# Editing a minibinder against ribosomal protein uL18

The target is uL18, a protein of the bacterial large ribosomal subunit. All structures and outcomes here are computed, and none has been tested in the laboratory.

Target sequence: MNKNQHKSNKRSRRRAQIRRSVVGGPERPRLAVYKSLNHIYAQVIDDLAGKTLLAASTRDKDLGADKTGNVAAAAAVGKRLADKAKAAGVSKVVFDRSGFRYHGRIKALADAARKGGLDF

Starting binder: QEDYYDNKDDLEELLFLQEQALETIRRQPDDPVGRKIRAWFLEDFPELQARYEEALAAEEAAQ

Backbone model:
């Protein structure tokens, strides 16, 4: 190992692994959606800057959902995400369903986000 | 009903996509929001947390 720059190169290799999928930029950030058995998560990410611009999930205490693992909760997350995007001036995203099928909770979140004004 | 089928399909999908799940959490930005969401997601899957930590350690050792 010759220099501290080898540690920087390891971070660059991690970024290259991200490029196996959808990549977002400043004009069209990545809307990444993924789920667990009881929760669903959405982030709007500028992959070039390595920064989360906004996020919403069923883990948000003020979402108001009675249950967190169903289609209704996913739709609520989608609406909240669209509201946050509007407030932040984000209107266009590229959708990344993170390998999950476009159905169920993933679809419900996406449909609600589109209805709330996100273009993707 | 629909909630039951959605959770059952999700379990089967997650088991099928375990490697994709690790890639998903690796793709989180290393900013405060990204770290918080990664921690929440890993709380949902404690076994994935161990595998995520192993993958990071293996990457570090391979330099």
């Amino acid at each position: 190992m010759n220099k501290n720059q080898h540690k920087s190169n390891k971070r660059s290799r991690r970024r290259a692994q991200i490029r196996r999928s959808v990549v977002g930029g400043p004009e069209r950030p990545r809307l990444a959606v993924y789920k667990s058995l009881n929760h669903i998560y959405a982030q709007v990410i500028d992959d070039l800057a390595g920064k989360t611009l906004l996020a919403a999930s069923t883990r948000d205490k003020d979402l108001g959902a009675d249950k967190t693992g169903n289609v209704a909760a996913a739709a609520a997350v989608g609406k909240r995400l669209a509201d946050k995007a509007k407030a932040a001036g984000v209107s266009k995203v590229v959708f990344d369903r993170s390998g999950f099928r476009y159905h169920g909770r993933i679809k419900a979140l996406a449909d609600a986000a589109r209805k709330g004004g996100l273009d993707f | 009903q629909e909630d039951y089928y959605d959770n059952k399909d999700d379990l089967e999908e997650l088991l099928f996509l375990q490697e994709q799940a690790l890639e998903t959490i690796r793709r989180q930005p290393d900013d405060p929001v990204g770290r918080k969401i990664r921690a929440w997601f890993l709380e949902d899957f404690p076994e994935l947390q161990a595998r995520y930590e192993e993958a990071l350690a293996a990457e570090e050792a391979a330099q």

The 63-residue binder lays two helices against the target. In the first, Asp10 forms salt bridges with target Lys35 and Arg105, while Leu14 and Leu17 rest on target Phe100. The connecting loop reaches the target's Gln43, Ile45 and Thr52. In the second helix, Ile37 and Phe41 cover target Tyr34 and Tyr41, and Glu43 and Asp44 pair with target Arg59.

## 1. p.Asp10Glu and p.Glu23Gln

Binder Asp10 pairs with target Lys35 and Arg105, while Glu23 grazes target Gln17 and Ile18. The design ranks about level with the start and is not kept. Glu10 makes the same salt bridges, so the site seems to accept either length of acid. Gln23 finds no stable partner.

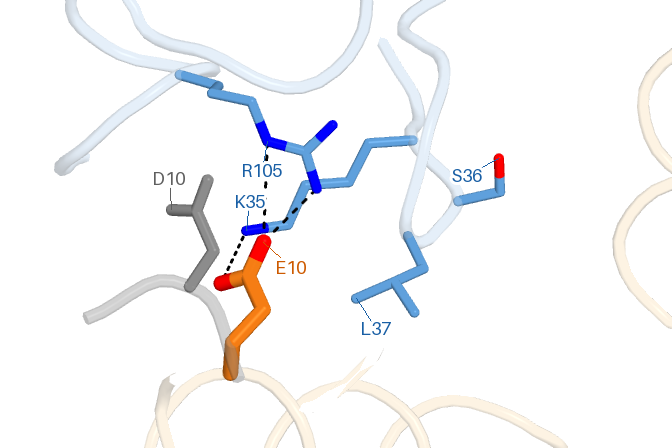
p.Asp10Glu near target Lys35 and Arg105, with the old side chain gray, the new one orange and target residues blue. These views use one predicted model apiece and draw its polar contacts as dashes; a bond that most other predictions lack is treated as absent in the text.

## 2. p.Asp9Tyr and p.Asp44Asn

Asp9 has no lasting target contact, whereas Asp44 hydrogen-bonds to target Ser36 and Tyr41 and pairs with Arg59. By the model, this design is far less likely to bind, and it is dropped. No reliable pose emerges. Neutralizing Asp44 may weaken that polar network, but Tyr9 could also be responsible.

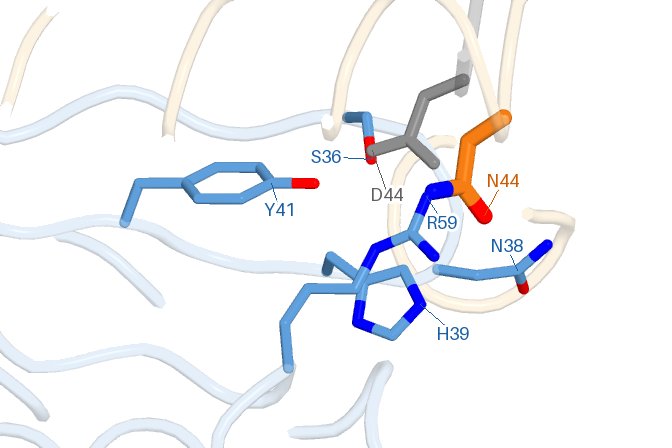
p.Asp44Asn laid onto the earlier pose, near target Ser36, Tyr41 and Arg59.

## 3. p.Phe41Ala

Binder Phe41 lies against target Tyr34 and Tyr41. The ranking hardly moves, so the start stays. Ala41 still touches Tyr34, and the binder shifts, losing Asp10's salt bridges while its Phe16 meets target Phe100. New packing may offset the missing ring.

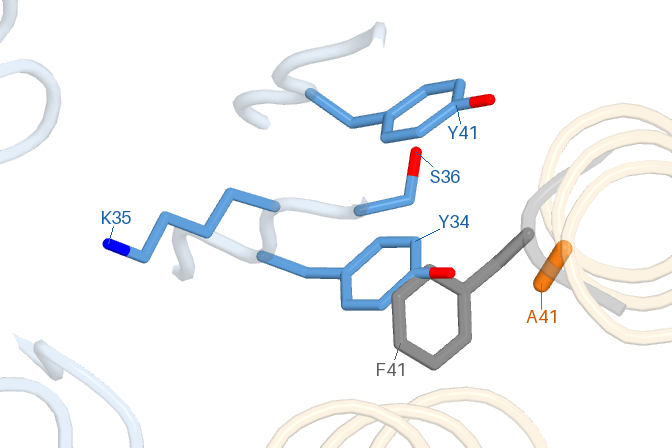
p.Phe41Ala beside target Tyr34 and Tyr41.

## 4. p.Asp31Glu and p.Glu43Arg

Loop residue Asp31 hydrogen-bonds to the side chain and backbone of target Thr52, and Glu43 pairs with target Arg59. The edits are expected to reduce affinity and are discarded. The model cannot place this binder with confidence. Arg43 may repel Arg59, or the longer Glu31 may fit Thr52 poorly.

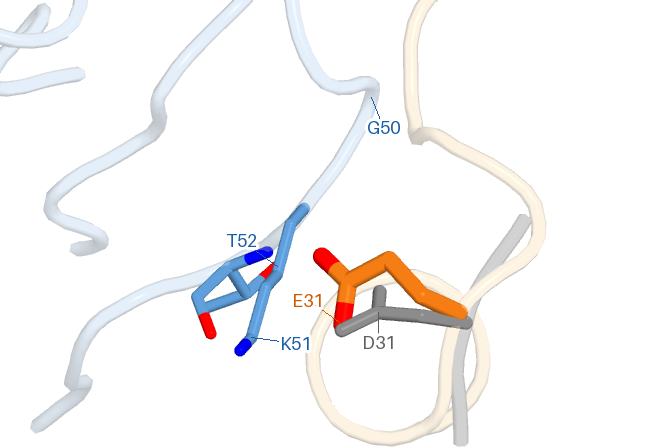
p.Asp31Glu laid onto the earlier pose, near target Lys51 and Thr52.

## 5. p.Leu11Val and p.Phe45Asp

Leu11 brushes target Leu37, and Phe45 rests on target Ser36. Predicted binding is essentially unchanged, and neither edit is kept. Val11 settles against Leu37 while Asp45 loses touch with the target, suggesting that the ring is dispensable or its loss compensated.

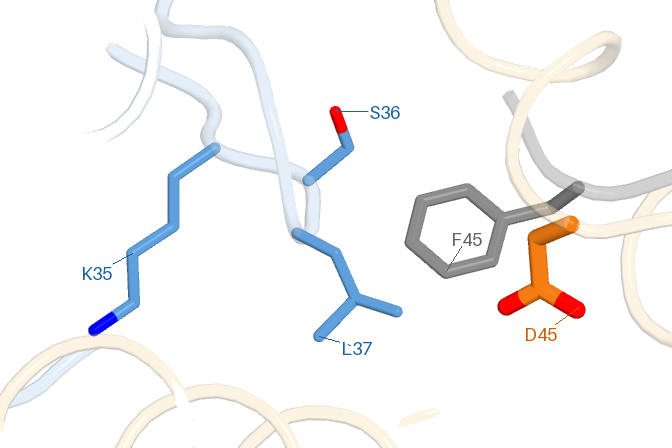
p.Phe45Asp near target Ser36 and Leu37.

## 6. p.Phe41Lys and p.Glu43Lys

Binder Phe41 covers target Tyr34 and Tyr41, and Glu43 pairs with target Arg59. This design ranks far lower than the start and is set aside. It has no dependable pose. Positive charges beside the tyrosines and Arg59 are plausibly unwelcome, though their effects cannot be separated.

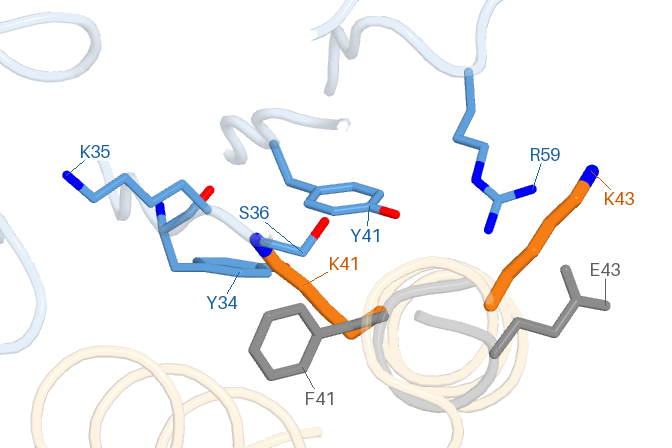
p.Phe41Lys and p.Glu43Lys laid onto the earlier pose, near target Tyr34, Tyr41 and Arg59.

## 7. p.Glu2Asp and p.Leu56Gly

Glu2 only skims target Val71, and Leu56 has no regular partner on the target. The model finds the design about as likely to bind, so the start remains. The replacements are similarly peripheral, which probably explains the tolerance.

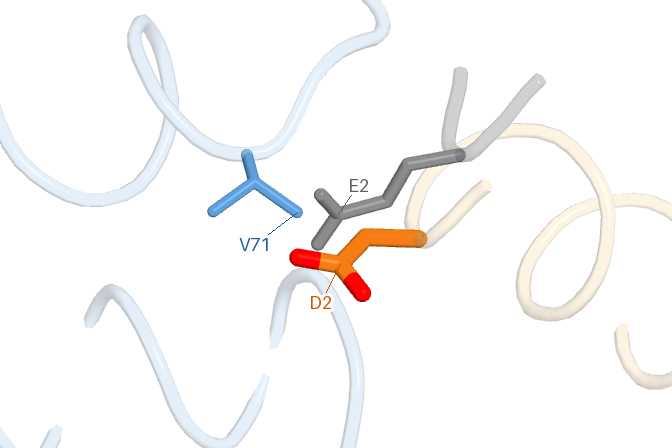
p.Glu2Asp near target Val71.

## 8. p.Asn7Ser

Asn7, in the opening loop, lightly touches target Leu37, Gly69 and Arg105. No real change in affinity is expected, and the edit is not adopted. Ser7 grazes only Leu37, so those fleeting contacts seem to matter little.

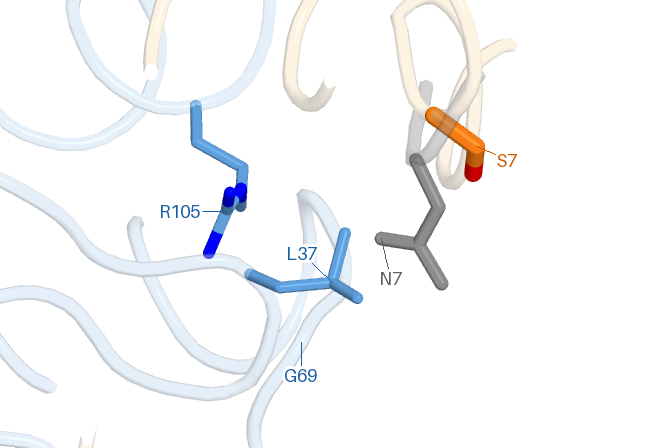
p.Asn7Ser near target Leu37, Gly69 and Arg105.

## 9. p.Trp40Glu

Trp40 leans on target Tyr41 and Arg59, with backbone hydrogen bonds to both. The design ranks alongside the start without replacing it. Glu40 keeps those bonds and the Arg59 contact, so the large ring appears optional.

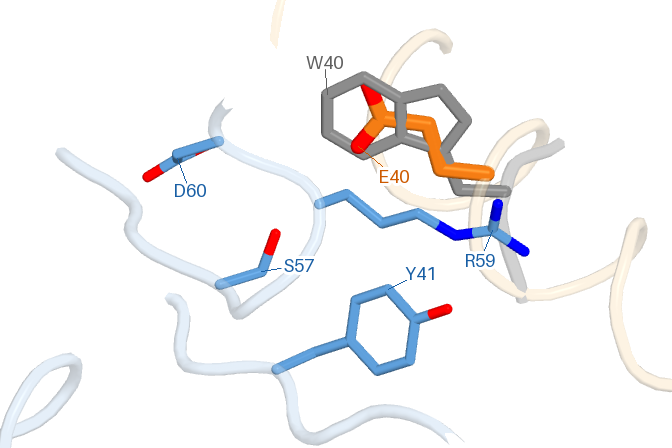
p.Trp40Glu beside target Tyr41 and Arg59.

## 10. p.Pro46Val

Pro46 sits in the second helix without steady target contact. With valine there, the model finds the binder far more likely to bind, making this the best design so far.

Val46 has no target partner either, but the pose shifts. Binder Phe16 meets target Phe100, Gln20 hydrogen-bonds to the backbone of target Ser98, and Arg51 reaches target Leu37, while Asp10's salt bridges disappear. Proline cannot donate a backbone hydrogen bond, so replacing it may let the helix adopt a better-fitting shape.

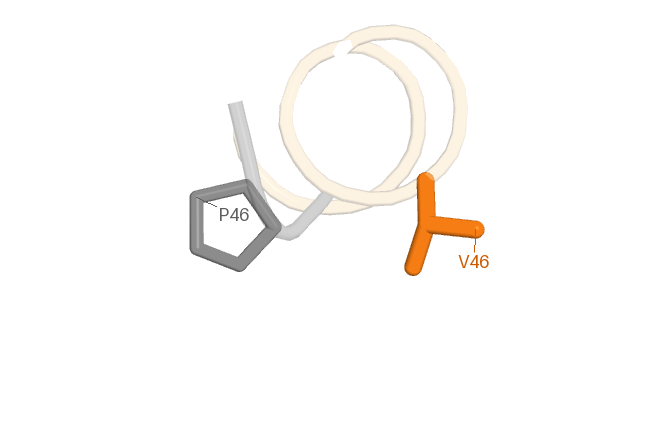
p.Pro46Val with the old binder laid onto the new pose, and no target residue close enough to draw.

## 11. p.Phe41Pro and p.Val46Ala

Binder Phe41 contacts target Tyr34 and Tyr41, while Val46 stays clear of the target. The pair ranks far below the best design so far and is dropped. No trustworthy pose is found. Since alanine was tolerated at 41 earlier, helix disruption by proline is likelier than loss of the ring, although Ala46 may contribute.

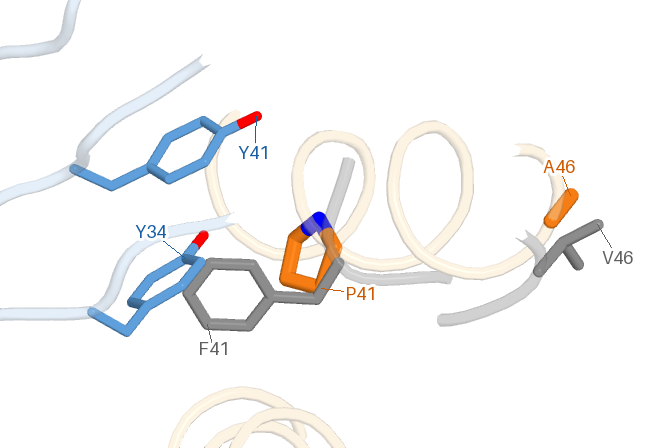
p.Phe41Pro and p.Val46Ala, shown with target Tyr34 and Tyr41.

## 12. p.Asp3Glu

Asp3 now makes only glancing contact with target Gly69 and Asn70. The ranking holds steady, and the edit is left behind. Glu3 rests on Asn70 and, in a shifted pose, binder Asp6 pairs with target Lys35, apparently without net benefit.

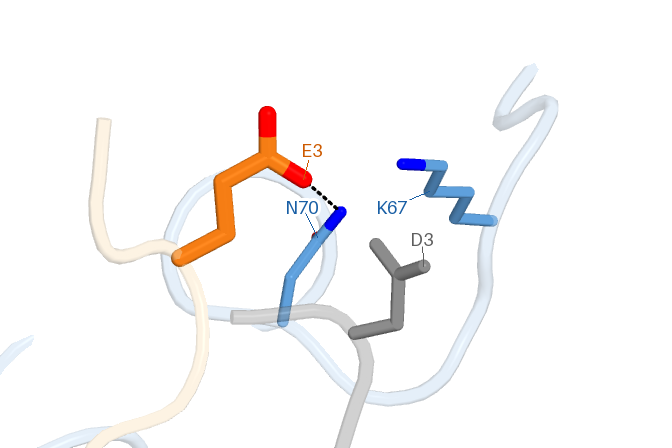
p.Asp3Glu with the old binder laid onto the new pose, near target Lys67 and Asn70.

## 13. p.Leu17Ile

Leu17, in the first helix, nestles against target Lys35 and Phe100. The edit is expected to reduce affinity, so leucine stays. Ile17 touches the same residues, leaving the drop unexplained by contacts. Branching nearer the backbone may suit the helix or the packing less well.

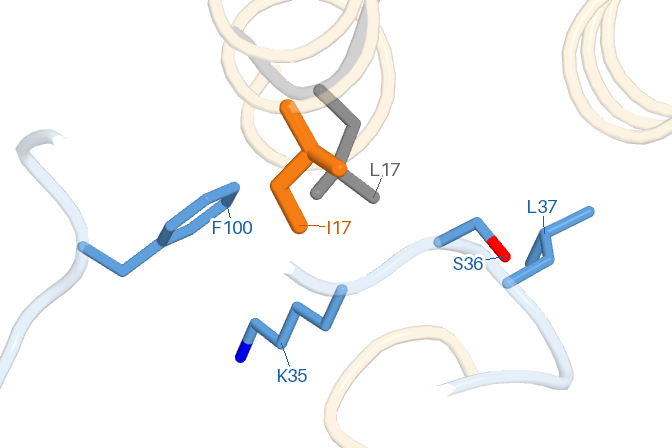
p.Leu17Ile beside target Lys35 and Phe100.

## 14. p.Gln28Leu and p.Gln63Leu

Loop residue Gln28 hydrogen-bonds to target Gln43, and the terminal Gln63 has no steady target contact. Together the edits rank higher, giving a new best design so far.

Leu28 lies against target Tyr34, while Leu63 remains unengaged. The pose shifts, bringing binder Glu2 onto target Asn70 and Val71 and taking Phe16 and Gln20 off target Phe100. Nonpolar contact with the tyrosine may help, but this pair alone cannot assign credit.

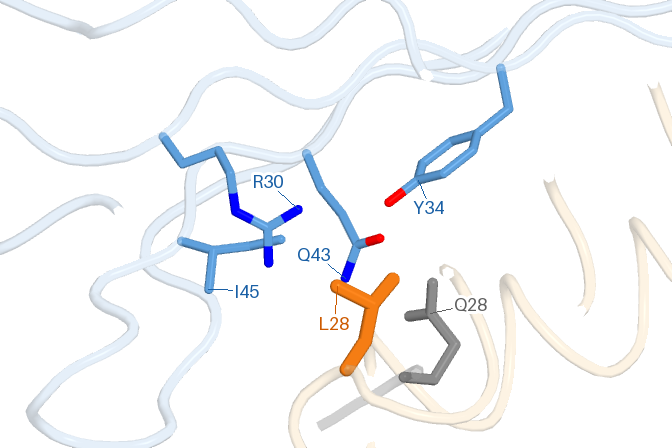
p.Gln28Leu near target Tyr34 and Gln43.

## 15. p.Leu28Gln

This edit restores glutamine where Leu28 meets target Tyr34, leaving Leu63 in place. By the model, binding becomes less likely, so Leu28 is retained. Gln28 again bonds to target Gln43, and binder Glu2 leaves target Asn70 and Val71. In this background, leucine appears to support the more favorable pose.

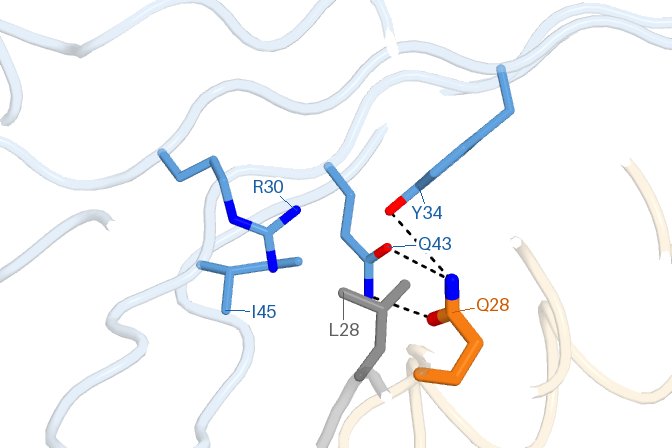
p.Leu28Gln near target Tyr34 and Gln43.

## 16. p.Glu19Arg and p.Leu28Gln

Glu19, in the first helix, has no consistent target partner, and Leu28 touches target Tyr34. The combination is expected to enhance affinity and becomes the best design so far.

Gln28 now hydrogen-bonds to target Arg30 and Tyr34 and rests against Gln43 and Ile45. Because p.Leu28Gln alone ranked lower, Arg19 makes the difference, despite having no steady target contact. It may act indirectly, perhaps by altering charge interactions within this acidic binder and so repositioning the loop.

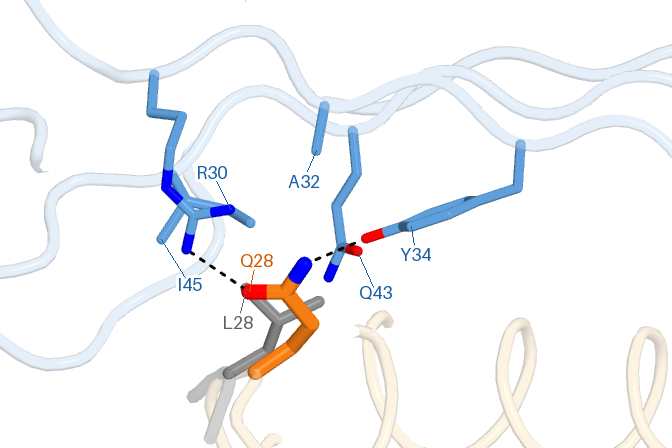
p.Leu28Gln near target Arg30, Tyr34, Gln43 and Ile45.

## 17. p.Gln20Met

Gln20 has no persistent target contact at this stage. The design ranks much the same, and glutamine stays. Met20 lies against target Arg15, Ile18 and Arg19, and binder Glu12 and Glu13 pair with target Lys7 and Arg14. These added contacts near the target's N-terminus seem to bring little.

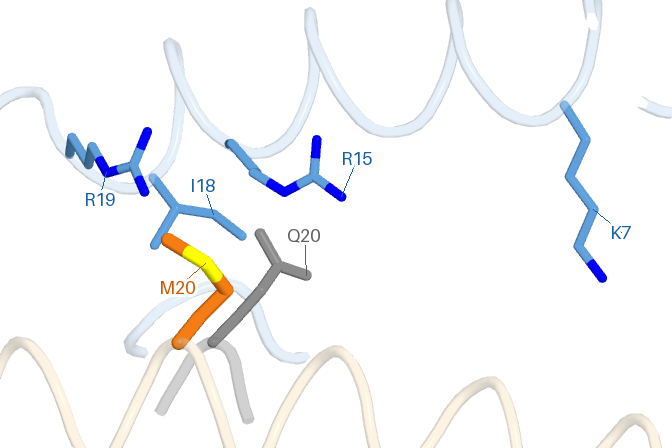
p.Gln20Met near target Arg15, Ile18 and Arg19.

## The final design

The best design overall is design 16, carrying p.Glu19Arg, p.Pro46Val and p.Gln63Leu, with Gln28 restored. It ranks far higher than the start, and its interface is confidently predicted.

Final binder: QEDYYDNKDDLEELLFLQRQALETIRRQPDDPVGRKIRAWFLEDFVELQARYEEALAAEEAAL

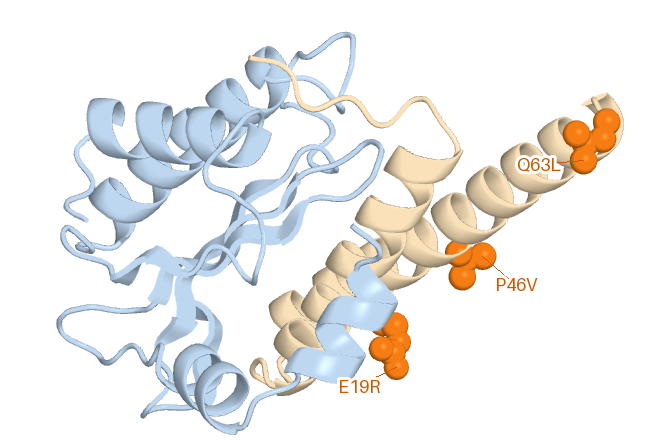
The final complex, with the target pale blue, the binder pale orange and side chains that differ from the start as orange spheres.

## What this target wants

The predictions favor nonpolar cover for the target's aromatic residues: binder Ile25, Ile37 and Phe41 around target Tyr34 and Tyr41, and Leu17 and Ala21 on target Phe100. Leucine is preferred to isoleucine at 17, whereas the rings at 40 and 41 were each replaceable in the starting design.

Polar contacts border this packing. The favored design keeps acids at binder 43 and 44 for target Arg59, Asp31 for target Thr52, and Asp3 for target Lys35 and Arg105. Binder position 28 can use leucine for packing or glutamine for hydrogen bonds, depending on the rest of the sequence.

The predictions argue against proline at binder 46 and, on weaker evidence from paired edits, against proline or lysine at 41, positive charge at 43, a neutral residue at 44 and a longer acid at 31. They also favor looking beyond the interface, since Val46 and Arg19 both improve the ranking without steadily touching the target.